# Designing a minibinder against 3-hydroxyacyl-ACP dehydratase

The target is a 3-hydroxyacyl-ACP dehydratase from Actinomycetes.

Target sequence: MIDHAGIRNIIPHRHPVLLVDAVLELSPFDRIVTVKAISGSEPCYARMAEGLGSSAFAYPKPLLIESFAQSGAVLWLESIKSRGESLNGTLIFAAARNVEFHRPVYPGDTVRHTLKIDQLVGNNAFLSGRSFVGDEPVMTVAEAIAVVRPNEGIARRA

Starting minibinder sequence: SKIKNIKIDAEKLEEAAEKGLSYQAIQQEMLEKMLELDLDGDRLDMVIKIGPDGVYLTIIFEDDDD

All structures and binding effects described here are computed predictions, not measurements.

## Variant 1

E14->R + S22->L + D42->V + M46->L is predicted to enhance affinity over the starting design. On the binder's second strand, L46 keeps the backbone hydrogen bond to target A96 and the contact with I65, and now also packs against A96. V42 preserves the backbone pairing with target F101, while L22, in the second helix, reaches target G153. The added nonpolar contact may outweigh the loss of the salt bridge between binder E14 and target R157. This variant becomes the parent sequence.

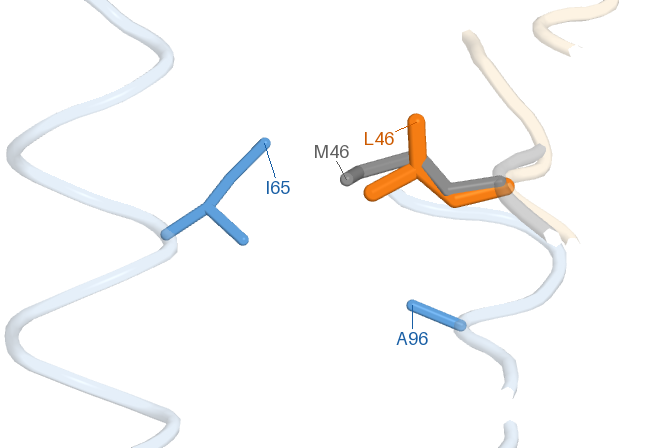
M46->L beside target I65 and A96, with the old side chain in gray, the new one in orange and target residues in blue. The close-ups each come from a single predicted structure, whose polar contacts are dashed; the text goes by what most predictions agree on, which may be fewer bonds.

## Variant 2

E18->N + R43->K + D45->Y + P52->L weakens predicted affinity relative to the parent sequence. Binder R43 forms a hydrogen bond to target N98 and a salt bridge with E100, whereas the shorter lysine only rests against E100. Binder Y45 bonds to N98, but no longer to its backbone, and G41 loses its bond to target K61. A new backbone bond from binder L52 to target A155 apparently does not compensate, and position 18 stays clear of the target. The parent sequence stands.

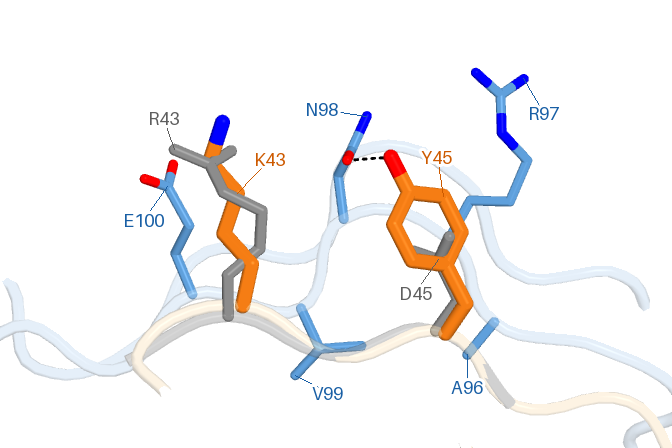
R43->K and D45->Y along target A96 to E100.

## Variant 3

The model suggests that Q28->V + L35->I + G41->A greatly enhances recognition of the target. The contacts do not explain a gain this large. In the second helix, I35 keeps target P62 and L63 but gives up P60, and V28 has no stable partner. Binder A41 and L39 lose their backbone bonds to target K61, while L46 gains contact with target A95. The helix and strand may simply settle into a better fit. All three substitutions enter the parent sequence.

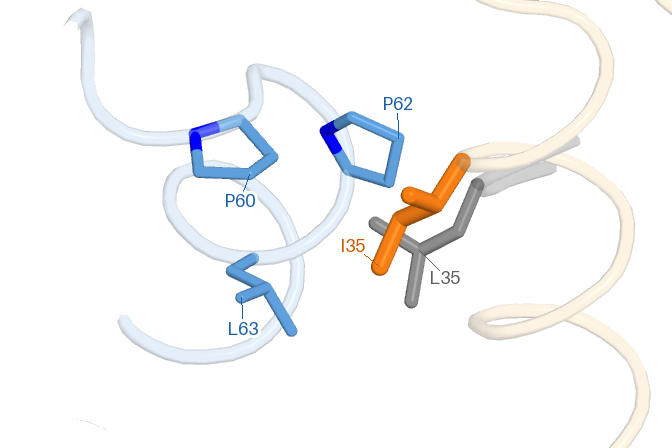
L35->I beside target P60, P62 and L63.

## Variant 4

L31->I + D45->S + I48->F is expected to bind much less tightly than the parent sequence. Binder L31 spans target V17, P62, L63 and E66, but isoleucine, which branches closer to the backbone, reaches only L63 and E66. Binder S45 loses contact with target R97, and F48 adds nothing to the existing interactions with A94. Binder L44 also slips off target I65. Thinner packing at the center of the interface is a plausible cause, and the variant is dropped.

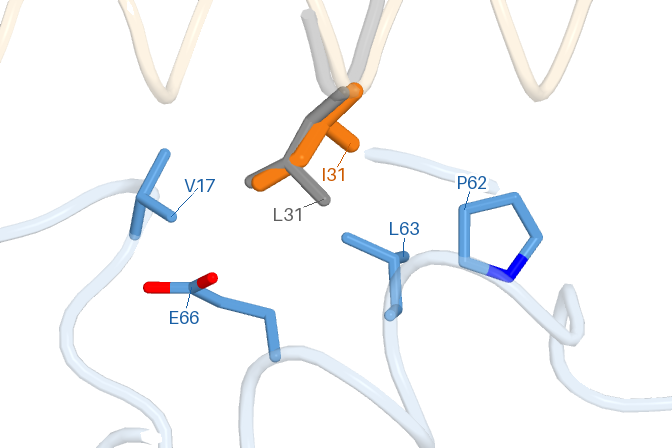
L31->I among target V17, P62, L63 and E66.

## Variant 5

Y23->A + V42->I + L46->M + G54->A is predicted to preserve affinity. Binder A23 still touches target T90 but loses the tyrosine's contact with I92 and its bond to the P150 backbone, which suggests that the ring is dispensable. Binder M46 trades target F93 and A95 for I65. The backbone bonds from binder positions 42 and 46 persist, and position 54 still just grazes target I154. With no clear gain, the parent sequence is kept.

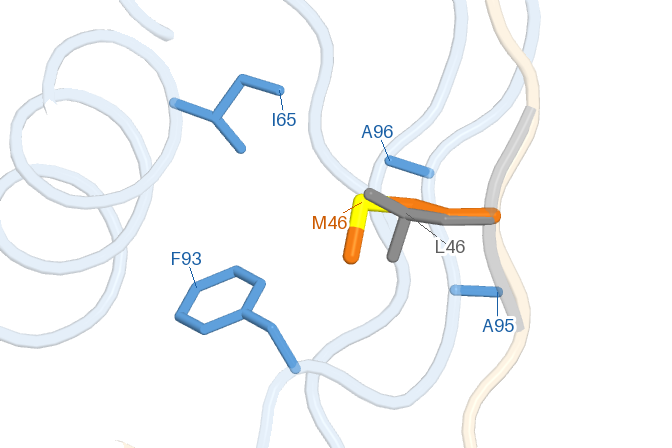
L46->M near target I65, F93, A95 and A96.

## Variant 6

Y23->M + L39->E + L46->M sharply weakens predicted affinity. Binder M23 retains target T90 and I92, M46 keeps only A96, and E39 makes a backbone bond to K61. Meanwhile binder I35 comes away from target P62 and L63. Since variant 5 tolerates both M46 and the loss of the tyrosine, suspicion falls on the new charge in the loop and the loosened helix, although neither is tested alone. The parent sequence is unchanged.

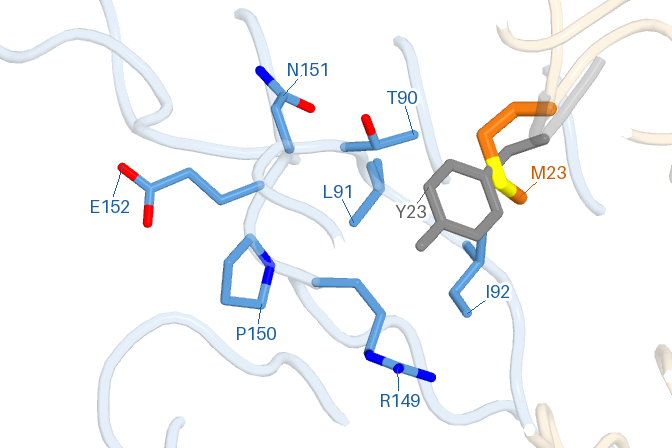
Y23->M near target T90, I92 and P150.

## Variant 7

The model suggests that A10->F + Q24->Y + L31->Y + G54->Y hinders recognition. Binder Y24 gains target H13 and V17, F10 keeps I154, and Y54 finds no partner. The clearest loss is at binder position 31, where tyrosine only brushes target P62 and abandons V17, L63 and E66. Together with variant 4, this points to a site shaped for leucine. None of these substitutions is kept.

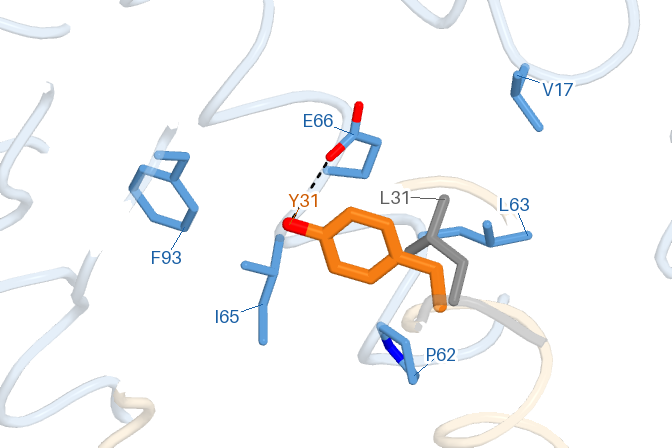
L31->Y with target V17, P62, L63 and E66.

## Variant 8

A10->I + Y23->E + Q27->K + I50->L is expected to bind more tightly than the parent sequence. Binder Q27 makes only marginal contact with target E66, but lysine forms a salt bridge with it and lays its aliphatic stem against V17. Nearby, binder Q24 now hydrogen-bonds to the backbone of target R14 and H15.

These polar anchors seem to outweigh several losses. Binder E23 keeps only target T90, L50 keeps only R149, I10 leaves I154, and L46 no longer packs against A95 or A96. This variant is the new parent sequence.

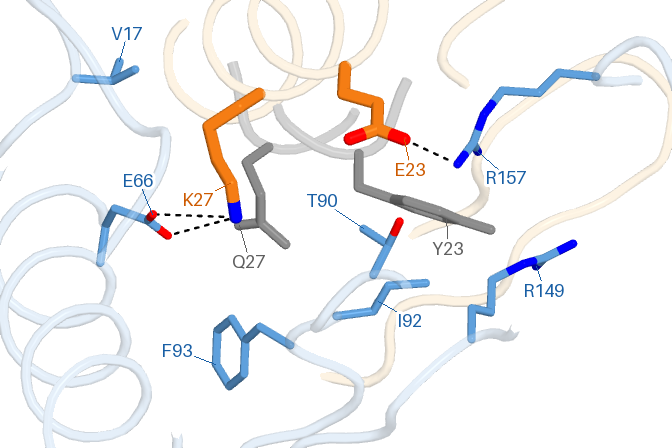
Y23->E and Q27->K near target V17, E66, T90 and I92.

## Variant 9

Q24->N + L39->I + L50->V + G51->K is predicted to lower affinity. Asparagine is one carbon shorter than glutamine, and binder N24 holds target R14 while losing H15 and V17. The smaller binder V50 shifts from target R149 to I92. Binder I39 and K51 contribute little direct contact, so reduced reach at positions 24 and 50 is the likelier explanation. The parent sequence stands.

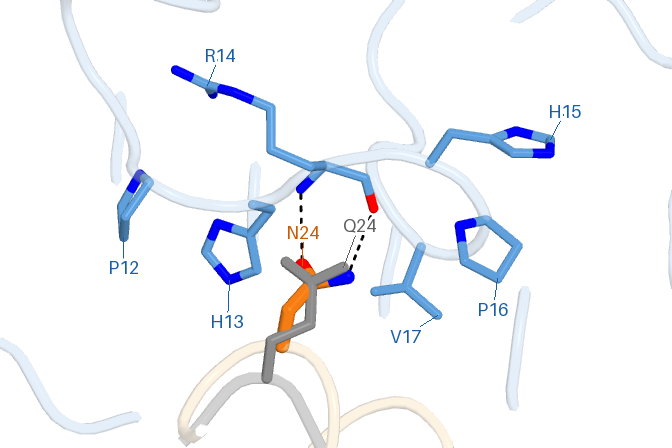
Q24->N against the target loop from P12 to V17.

## Variant 10

E23->Y + Q24->N + D45->E + L46->M weakens predicted affinity. Binder Y23 gains target P12 and H13, and M46 adds contact with I65 and A96. This time binder N24 keeps the bonds to both target R14 and H15, but it again misses V17. Binder E45 loses the bond to the target N98 backbone, and R43 also leaves N98. Extra packing apparently cannot replace these interactions, and the variant is set aside.

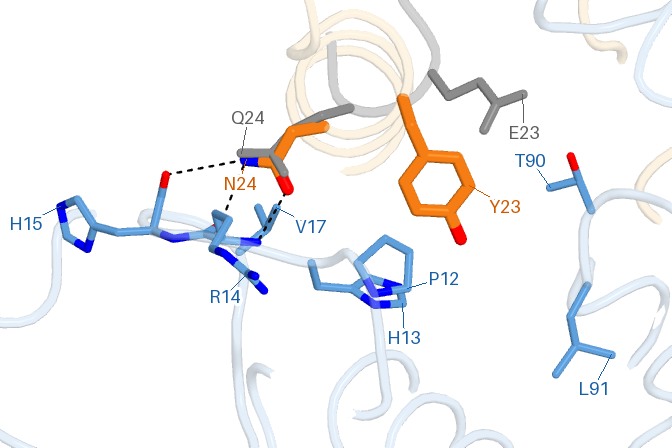
Q24->N and E23->Y near target P12, H13, R14, H15, V17 and T90.

## Variant 11

The model suggests that K12->E + M34->Q + I60->V severely hinders recognition, to the point that no reliable complex is predicted. Of the original binder residues, only M34 touches the target, at P62, and a polar amide would suit that proline ring less well. The other substitutions could affect the binder's own fold, but without a dependable structure the cause remains open. The parent sequence is retained.

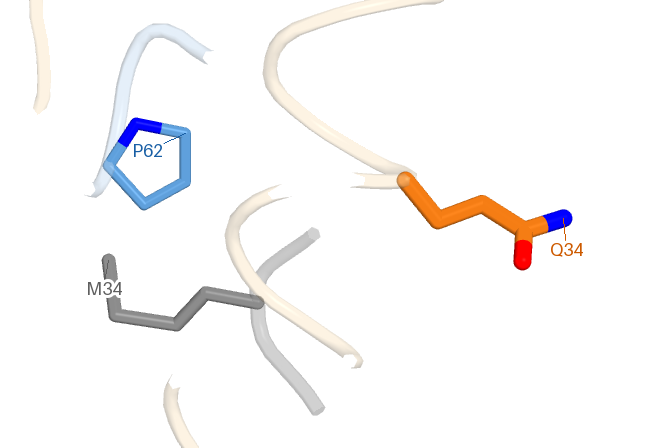
M34->Q beside target P62, with the variant overlaid on the parent sequence's pose.

## Variant 12

K27->Q + I35->Q + V42->F + R43->K is expected to bind much less tightly than the parent sequence. Binder Q27 replaces the salt bridge to target E66 with a hydrogen bond and loses V17, while Q24 releases target R14 and H15. This undoes the polar gains of variant 8. Binder Q35 also brings an amide to a nonpolar patch and loses target L63. Binder F42 and K43 keep their predecessors' contacts. The variant is discarded.

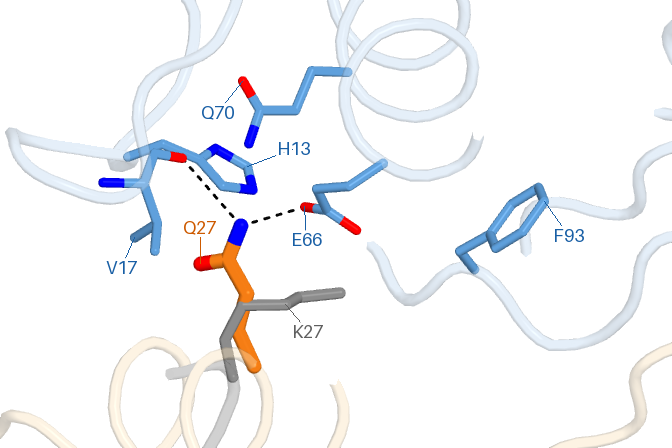
K27->Q near target H13, V17 and E66.

## Variant 13

E23->K + L39->V + L50->Q is predicted to lower affinity greatly. Binder K23 gains a hydrogen bond to target T90, and V39 remains peripheral. However, binder Q50 loses target R149, and L46 loses F93. The polar residue may loosen this end of the strand, and a positive charge at position 23 may sit poorly near the target's arginines. The parent sequence is unchanged.

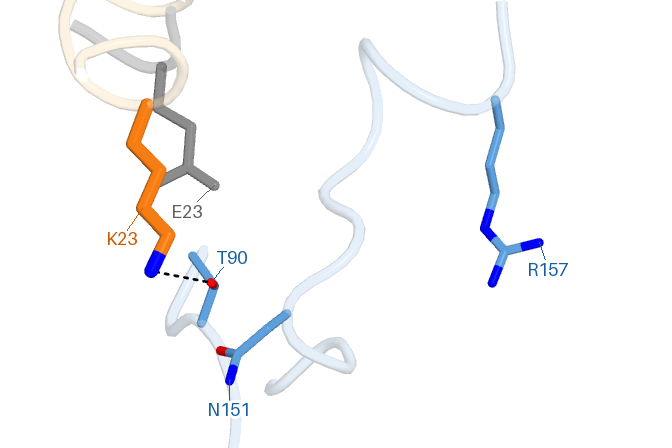
E23->K with target T90, N151 and R157.

## Variant 14

Q24->H + K27->S + I35->S sharply weakens predicted affinity. Binder H24 keeps the bond to target R14 but not to H15. Binder S27 hydrogen-bonds to target H13 and E66 but cannot form a salt bridge. The small, polar S35 loses target P60, P62 and L63 altogether, and binder L46 and I48 both leave F93. New contacts at the rim, with target T90 and I154, seem a poor exchange. The variant is dropped.

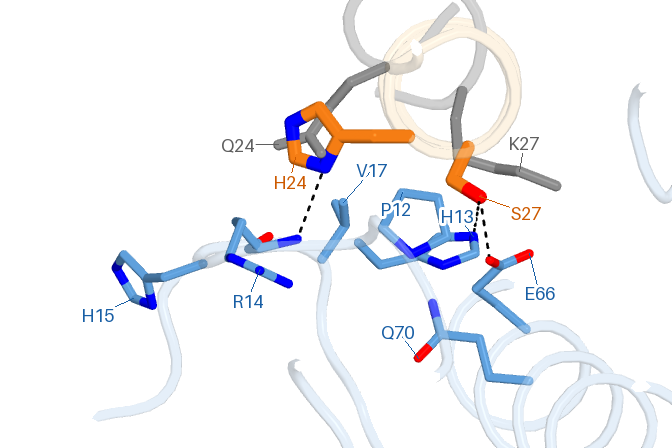
Q24->H and K27->S near target H13, R14, H15, V17 and E66.

## Variant 15

The model suggests that I10->V + R14->M + V28->Y + R43->S strongly hinders recognition. Binder positions 10 and 14 stay clear of the target, and Y28 adds target P16 to its contact with V17. Binder S43 keeps target E100 but loses N98, and it removes a positive charge beside that glutamate. This may contribute, though the contacts hardly account for so large a decline. The parent sequence stands.

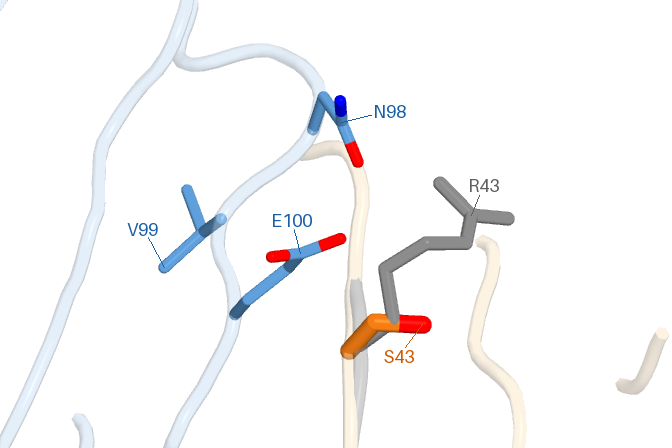
R43->S beside target N98, V99 and E100.

## Variant 16

K27->M + L44->Q + D45->P + G51->F is expected to bind much less tightly than the parent sequence, and it yields no trustworthy bound structure. Methionine cannot form the salt bridge to target E66. Glutamine puts a polar group where binder L44 meets target I65, V99 and F101. Proline lacks a backbone NH and probably distorts the pairing strand, whereas binder G51 has no target contact to lose. No single cause can be isolated, and the variant is not kept.

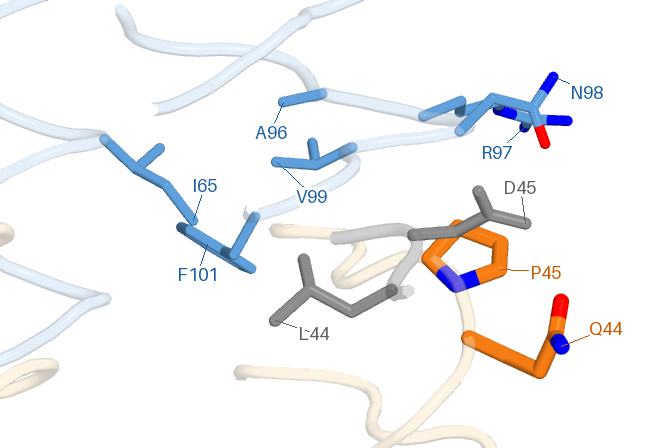
L44->Q and D45->P with target I65, R97, N98, V99 and F101.

## What this target wants from a binder

The best design is variant 8, which also carries the substitutions of variants 1 and 3. Its modelled interface is confident, and its predicted binding is far better than that of the starting design.

Final sequence: SKIKNIKIDIEKLREAAEKGLLEQAIKVEMLEKMIELDLDAVRLDLVIKLGPDGVYLTIIFEDDDD

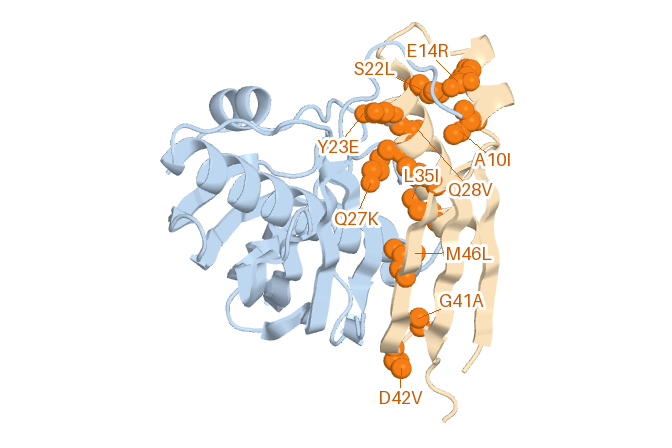
The final complex, with the target in pale blue, the binder in pale orange and the side chains that differ from the start as orange spheres.

Every variant combines several substitutions, so preferences at single positions are inferences. The predictions favor a binder strand whose positions 42, 44, 46 and 48 pair through the backbone with target F101, V99, A96 and A94. Aliphatic side chains suit this strand, notably L44 against target I65, V99 and F101, and L46 and I48 against F93. Binder R43 and D45 serve the polar face at target R97, N98 and E100, and L50 rests against R149.

On the binder helix, the predictions favor L31, M34 and I35 over the patch around target P62 and L63. They also favor a long, positive side chain at position 27 for target E66, and glutamine at position 24 to reach both V17 and the backbone of R14 and H15. Binder position 23 does not appear to need an aromatic ring.

The changes that accompany weaker predicted binding, and are best avoided, are polar residues at binder positions 34, 35, 44 and 50, proline in the pairing strand, a different shape at position 31, and replacement of Q24, K27, R43 or D45.